A proline in a helix of the globin CTT-I/CTT-IA, from the midge Chironomus thummi thummi, offers its nonpolar ring to a 91-residue minibinder.

Target sequence: GPSGDQIAAAKASWNTVKNNQVDILYAVFKANPDIQTAFSQFAGKDLDSIKGTPDFSKHAGRVVGLFSEVMDLLGNDANTPTILAKAKDFGKSHKSRASPAQLDNFRKSLVVYLKGATKWDSAVESSWAPVLDFVFSTLKNEL

Starting binder: QDFENLSPEELARALREAQQLLQQQGGDENFVYEVFDFFSEDDFEEVEQQLQQQGRQELARIIRIFRQLFRNFIRFSRRERREVFRLLRQQ

Predicted structure:
């Protein structure tokens, strides 16, 4: 798993953008129309027209909020069971609606967003990679 | 210690004590609320084994305590489970 230093660096990077929930979900949907389609209330709708709506903000908060909660729990093995419980809750609600490949694509789009929205150098990249490996493999294991 | 015959009050006290032990290890104060709705008994065992393999024996011991308390919890009715959570929140 990621080292304590890698976790601390990823958390610091995440803290600079974690409140940009709408922009993050927008970036993911723009790059991945199939992920947008998996949300029935957004399927087939023009992305720019829904971005400003309360429903989009609410779902961005749920999706990005889960990632933020897991990030907050990283760095102490005592939180491992809580992280697993959040992943199992995710799996219970998404098993019929999301695929591991979609999660991989979500991760890729998140990285593209982070590169454009945060200070991104090789040190930040080398810290984020193992953190993202851990978070997304944990979520994928429950699909 | 026999965890199989606890009342809701006794279970809530035992859970609070176990949660305090977990928090002394840096664990999340919401562990019971986050975990007990979503874990099976096998999930507790898997986490315990992972912690043992990582050399985290005190955490593994605490997780084993939670597994034993979970066995009692899942035998309760839905009303009794709500009572356990209510009692746990009051402290």
């Amino acid at each position: 798993g990621p080292s304590g230093d890698q976790i601390a660096a990823a958390k610091a990077s995440w803290n600079t953008v974690k409140n940009n929930q709408v922009d993050i979900l927008y970036a993911v949907f723009k790059a991945n129309p199939d992920i947008q389609t998996a949300f029935s209330q957004f399927a087939g709708k023009d992305l720019d027209s829904i971005k400003g709506t309360p429903d989009f903000s609410k779902h961005a908060g749920r999706v990005v909020g889960l990632f933020s909660e897991v990030m907050d729990l990283l760095g102490n093995d005592a939180n491992t069971p809580t992280i697993l419980a959040k992943a199992k809750d995710f799996g219970k609600s998404h098993k019929s609606r999301a695929s591991p490949a979609q999660l991989d694509n979500f991760r890729k789009s998140l990285v593209v967003y982070l590169k454009g929205a945060t200070k991104w150098d090789s040190a930040v990249e080398s810290s984020w990679a193992p953190v993202l490996d851990f978070v997304f493999s944990t979520l994928k294991n429950e699909l | 210690q026999d965890f199989e015959n606890l009342s809701p009050e006794e279970l809530a006290r035992a859970l609070r004590e176990a949660q305090q032990l977990l928090q002394q290890q840096g664990g999340d104060e919401n562990f019971v609320y986050e975990v007990f709705d979503f874990f099976s008994e096998d999930d507790f065992e898997e986490v315990e084994q992972q912690l043992q393999q990582q050399g985290r024996q005190e955490l593994a011991r605490i997780i084993r305590i939670f597994r034993q308390l979970f066995r009692n919890f899942i035998r309760f009715s839905r009303r009794e489970r709500r009572e356990v959570f209510r009692l746990l929140r009051q402290q």

That proline, target P81, is initially contacted by binder F31, V35, F39, V47 and I63. Nearby, the target presents nonpolar A78, L84 and A85, and charged D77, K86, K88 and D89. All structures here are modeled, so every effect on binding is a prediction rather than a measurement. Each variant mutates the current lead, meaning the best binder so far, and is compared with it.

## Variant 1: L59F

Problem: What does L59F, in binder helix 4, do?

Solution: Predicted binding is weaker. L59 rests against target D77 and A78, whereas the phenylalanine variant has no reliable bound arrangement. The rigid ring may be too bulky here.

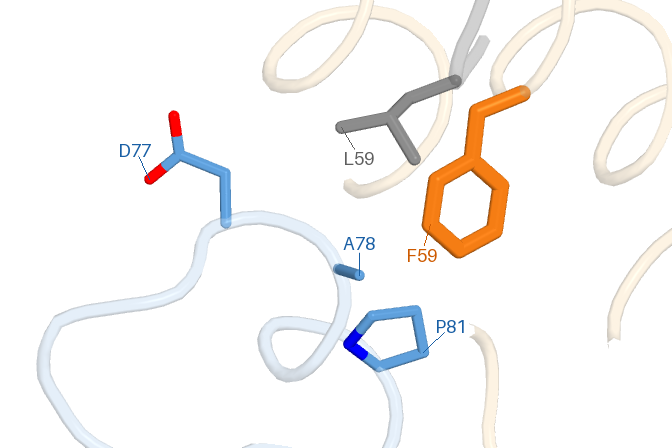
L59F beside target D77, A78 and P81, with the old side chain gray, the new one orange and target residues blue. In every panel, a dashed line is a polar contact in that particular model; a bond that most other predictions lack is treated as absent in the text.

## Variant 2: F38D

Problem: How does F38D, in helix 2, fare?

Solution: It is predicted to be damaging. F38 lies against target D89, and with aspartate the binder cannot be placed with confidence. Repulsion between two acidic side chains is a plausible cause.

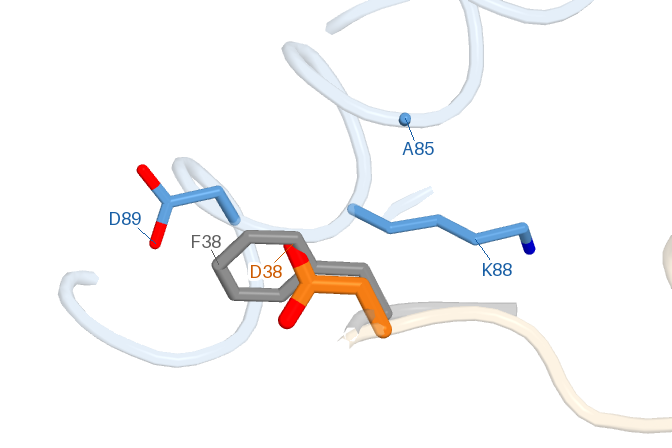
F38D laid onto the earlier design's pose, near target A85, K88 and D89.

## Variant 3: F38V

Problem: What about F38V at the same position?

Solution: Predicted binding is stronger, and this becomes the current lead. Where phenylalanine meets target D89, valine meets A85, K88 and D89. A compact, uncharged side chain seems to nestle better along the target helix.

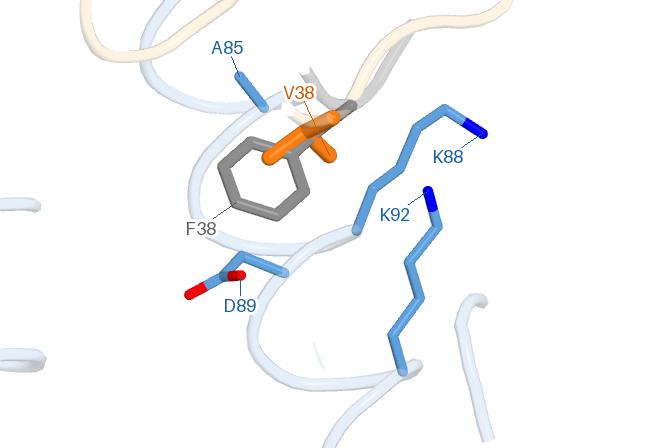
F38V with target A85, K88, D89 and K92.

## Variant 4: I63W

Problem: How does I63W, in helix 4, compare?

Solution: Binding is predicted to be weaker, so the lead stands. I63 only grazes target P81. Tryptophan presses against it, but binder F31 loses its own P81 contact, and binder D37 comes near the like-charged target D89. The large ring may disturb the surrounding fit.

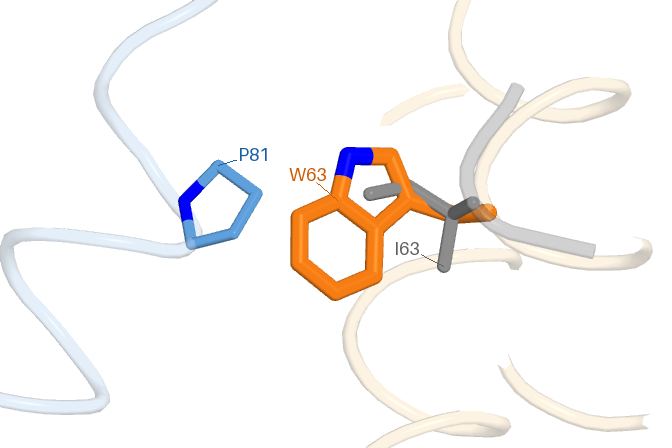
I63W next to target P81.

## Variant 5: L59E

Problem: What happens when L59E adds a charge to helix 4?

Solution: Predicted binding is much weaker. Leucine's contacts with target D77 and A78 give way to an uncertain placement of the binder. Glutamate probably both sacrifices nonpolar contact and repels D77.

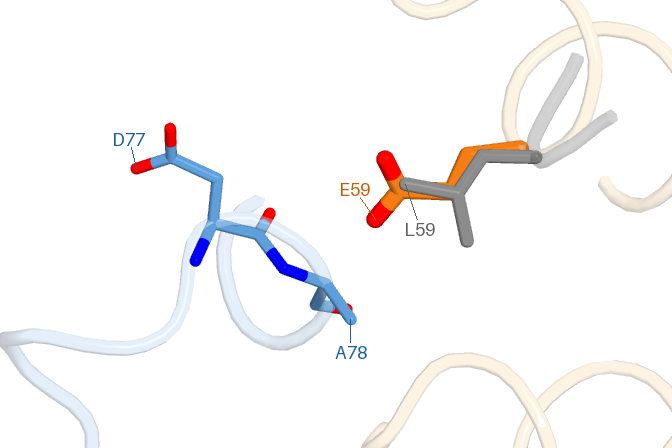
L59E alongside target D77 and A78.

## Variant 6: F39W

Problem: What is the effect of F39W, in the loop after helix 2?

Solution: It is predicted to be severely damaging. F39 spans target P81, L84, A85 and K88, while the variant yields no dependable complex. The space may suit phenylalanine too closely to admit a larger ring system.

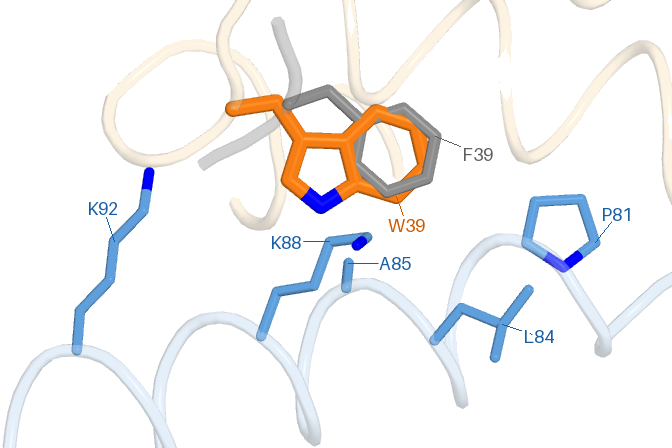
F39W among target P81, L84, A85, K88 and K92.

## Variant 7: D28M + L59W

Problem: How does D28M + L59W, in the loop before helix 2 and in helix 4, perform?

Solution: Predicted binding is far weaker, with no trustworthy docking. In the lead, D28 touches target L73 and makes a backbone hydrogen bond with N79, while L59 meets target D77 and A78. Either mutation could be responsible, though L59F already suggests that aromatic bulk suits position 59 poorly.

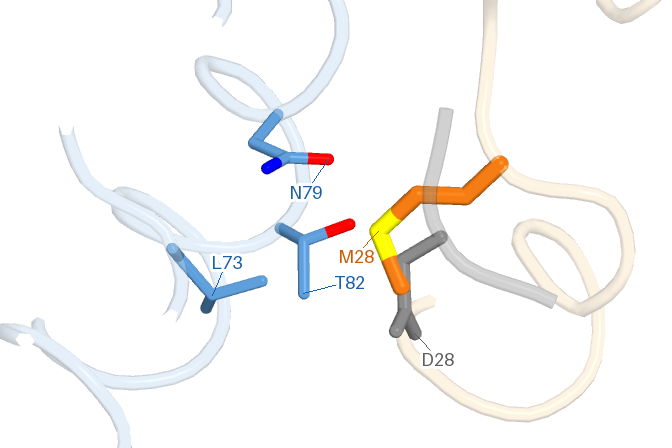
D28M near target L73, N79 and T82.

## Variant 8: F39I + I63K

Problem: What follows from F39I + I63K, a loop mutation paired with one in helix 4?

Solution: The pair is predicted to be highly damaging, and the binder's position becomes unclear. It removes the ring that covers target P81, L84, A85 and K88, and puts a charge where I63 brushes P81. Both could erode nonpolar packing, but their effects cannot be separated.

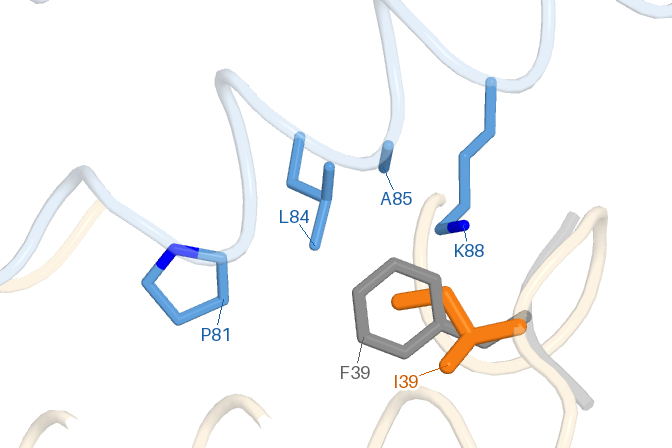
F39I laid onto the earlier design's pose, with target P81, L84, A85 and K88.

## Variant 9: V38A + I63K

Problem: How does V38A + I63K, in helices 2 and 4, fare?

Solution: Predicted binding is much weaker, and no convincing complex emerges. Alanine shortens the side chain that meets target A85, K88 and D89. Lysine near target P81, shared with the previous variant, is a suspect but is never tested alone.

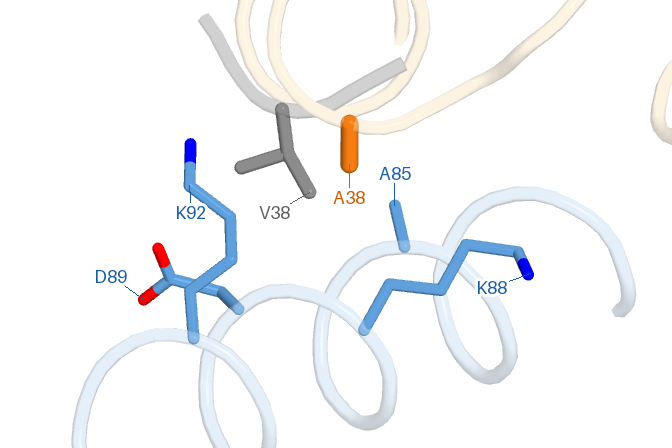
V38A beside target A85, K88, D89 and K92.

## Variant 10: E34A

Problem: What does E34A do in helix 2?

Solution: It is predicted to be tolerated, with binding about unchanged, and is not kept. E34 forms a salt bridge with target K86, whereas alanine just skims T82 and A85. The bridge apparently adds little, as is common for ion pairs exposed to water.

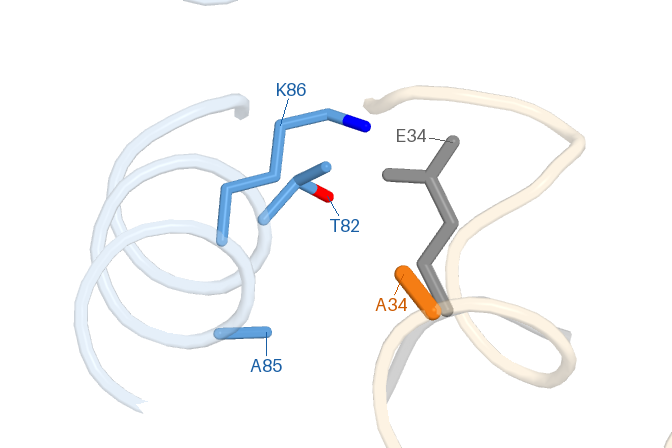
E34A with target T82, A85 and K86.

## Variant 11: G26Y

Problem: How does the loop before helix 2 respond to G26Y?

Solution: Binding is predicted to be far weaker. G26 makes a backbone hydrogen bond with target N76, and the tyrosine variant has no well-defined placement. Glycine may permit a backbone shape or close approach that bulky residues cannot.

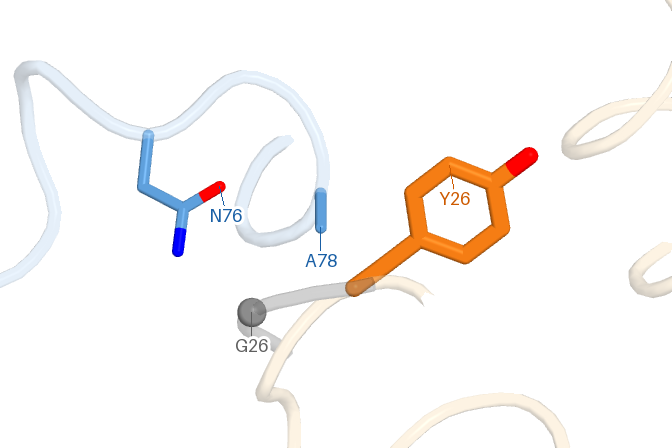
G26Y near target N76 and A78.

## Variant 12: G26I + D28K

Problem: What about G26I + D28K in that same loop?

Solution: Together they are predicted to be severely damaging. The lead has backbone hydrogen bonds from G26 to target N76 and from D28 to N79, and D28 also touches L73. The variant cannot be docked reliably. Lost flexibility, reversed charge or both may be to blame.

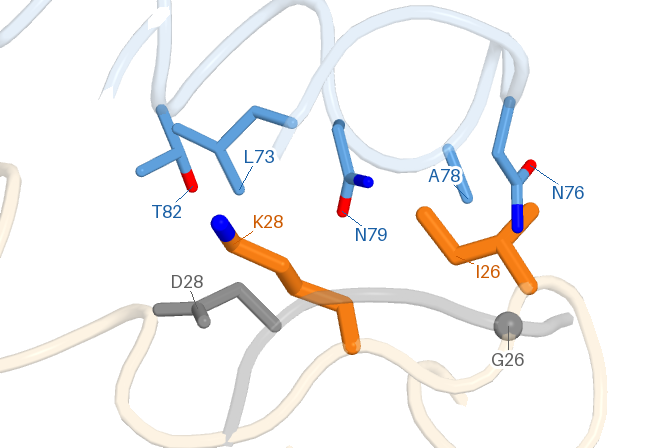
G26I + D28K laid onto the earlier design's pose, with target L73, N76, A78, N79 and T82.

## Variant 13: E34I

Problem: How does E34I, in helix 2, compare?

Solution: It is predicted to be advantageous and joins F38V in the current lead. The salt bridge with target K86 becomes a packing contact, although binder G26 loses its hydrogen bond to target N76. Isoleucine may reach the lysine's hydrocarbon stem, which alanine seems too short to do.

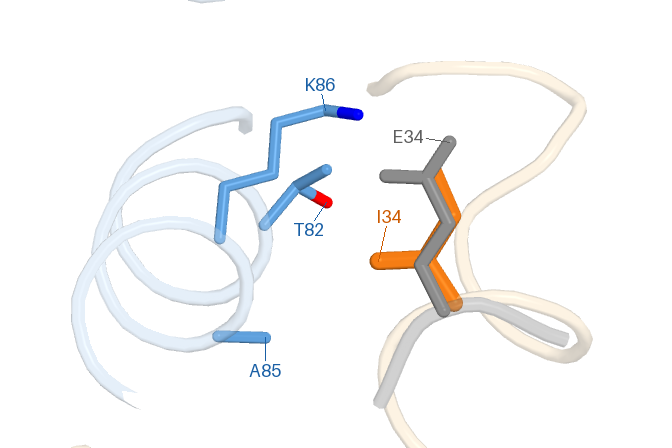
E34I beside target T82, A85 and K86.

## Variant 14: I63M

Problem: What is the effect of I63M in helix 4?

Solution: Predicted binding is stronger, so the lead gains I63M. Both the preceding lead's isoleucine and the new methionine lie against target P81, so the contacts alone do not explain the gain. A flexible chain may mold to the proline better than isoleucine or tryptophan does.

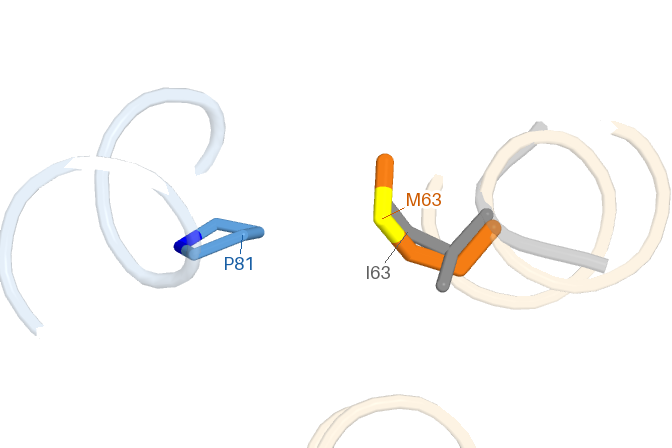
I63M next to target P81.

## Variant 15: R75Q

Problem: What does R75Q, farther along helix 4, do?

Solution: Predicted binding is essentially unchanged, and the lead keeps R75. Neither arginine nor glutamine touches the target consistently, which probably explains the indifference.

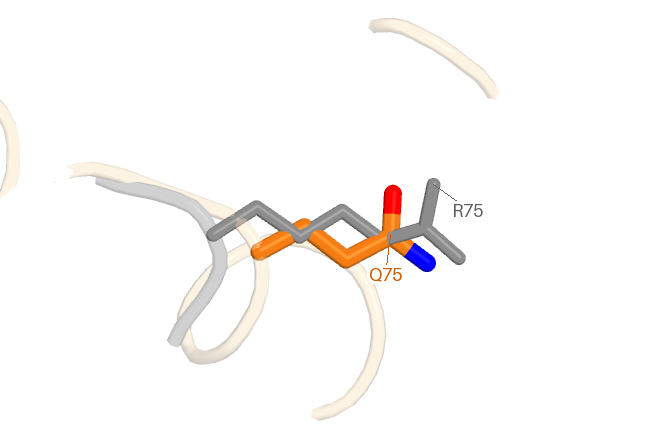
R75Q, with no target residue close enough to be drawn.

## Variant 16: G27F

Problem: How does G27F fare in the loop before helix 2?

Solution: Predicted binding is much weaker. G27 lightly touches target A78 and N79, while phenylalanine sits against A78 and P81. Binder F31 and V47 gain contacts with target T82 and L84, respectively, and binder D37 gains a salt bridge with K92. However, binder Q25 and D28 lose their backbone hydrogen bonds to target N76 and N79, and D28 leaves L73. The loop's fit seems to outweigh the added contacts.

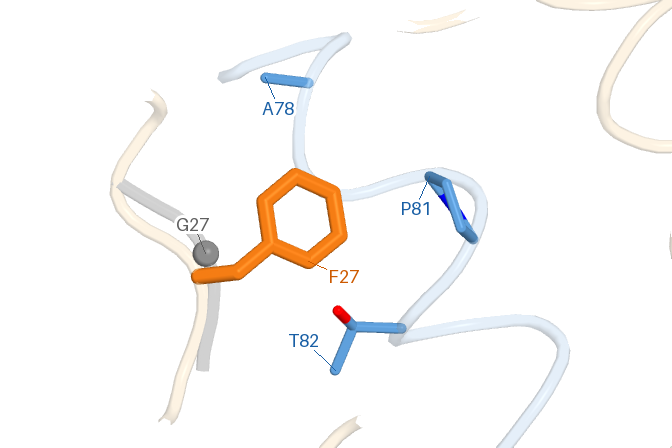
G27F, with the old binder laid onto the new pose, near target A78, P81 and T82.

## Variant 17: V35A + Q50L

Problem: What follows from V35A + Q50L, in helices 2 and 3?

Solution: Predicted binding is much stronger, and both mutations enter the lead. V35 rests on target P81, whereas A35 grazes A85. Q50 has no lasting contact, whereas L50 brushes target T80 and L84.

Binder G26 regains its hydrogen bond to target N76 as Q25 loses its own. Binder D28 and F31 pick up target T82 and A85, respectively, while binder I34 and V38 give up those same contacts. The interface may settle into a better fit, but neither mutation can be credited alone.

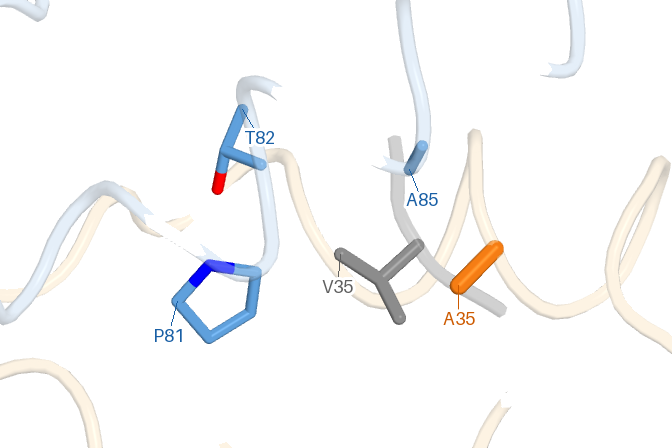
V35A with target P81, T82 and A85.

## Variant 18: I34Q

Problem: How does I34Q, in helix 2, perform?

Solution: It is predicted to be damaging, so I34 stays. Isoleucine now lies against target A85 and K86, while glutamine only skims them and T82. Binder F31 loses target A85, although V38 regains it. This again suggests that a sizable nonpolar side chain suits position 34.

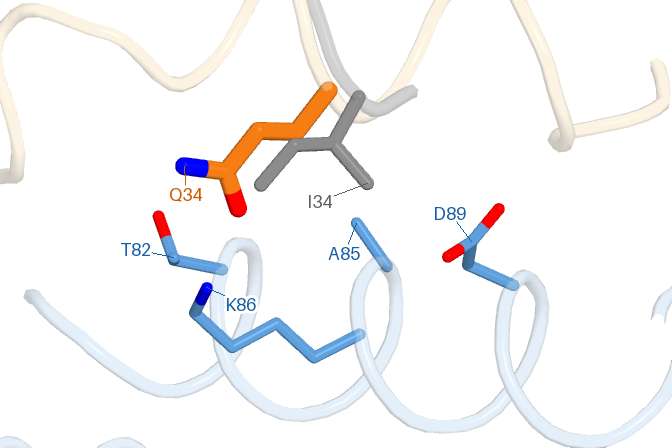
I34Q near target T82, A85, K86 and D89.

## The resulting design

The best design carries E34I + V35A + F38V + Q50L + I63M. Its predicted binding is much stronger than the starting binder's, and its interface is modeled with confidence.

Final sequence: QDFENLSPEELARALREAQQLLQQQGGDENFVYIAFDVFSEDDFEEVEQLLQQQGRQELARIMRIFRQLFRNFIRFSRRERREVFRLLRQQ

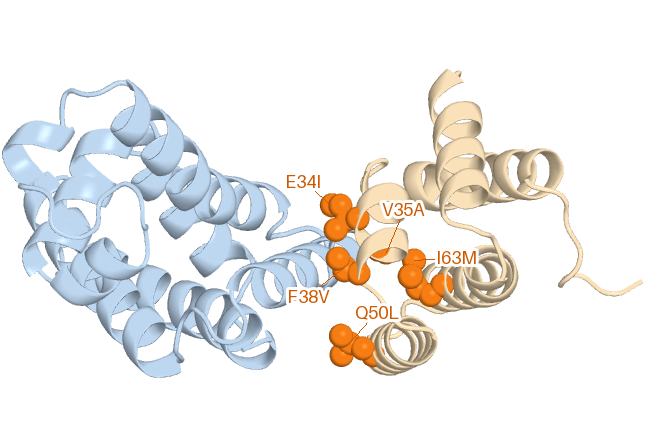
The whole final complex, with the target pale blue, the binder pale orange and side chains that differ from the start as orange spheres.

## What this target wants

The predictions favor well-fitted nonpolar side chains along the target helix. Binder F31, V47 and flexible M63 surround target P81, while binder F39 covers L84, A85 and K88. Even charged target residues accept nonpolar partners, with binder I34 against K86 and compact V38 against K88 and D89. Leucine is favored at binder position 59, beside target A78, and small A35 with nonpolar L50 is favored as a pair.

Around this core, the favored design retains the binder loop G26, G27 and D28, with backbone hydrogen bonds to target N76 and N79. Binder D37 and D43 form salt bridges with target K92 and K88, respectively, though their value is untested.

The predictions argue against bulky replacements for the loop glycines, tryptophan at binder position 39 or 63, phenylalanine at 59, and glutamine at 34. Lysine at 63 is suspect, on the evidence of paired mutations only. They also disfavor acidic side chains at binder positions 38 and 59, which face target D89 and D77.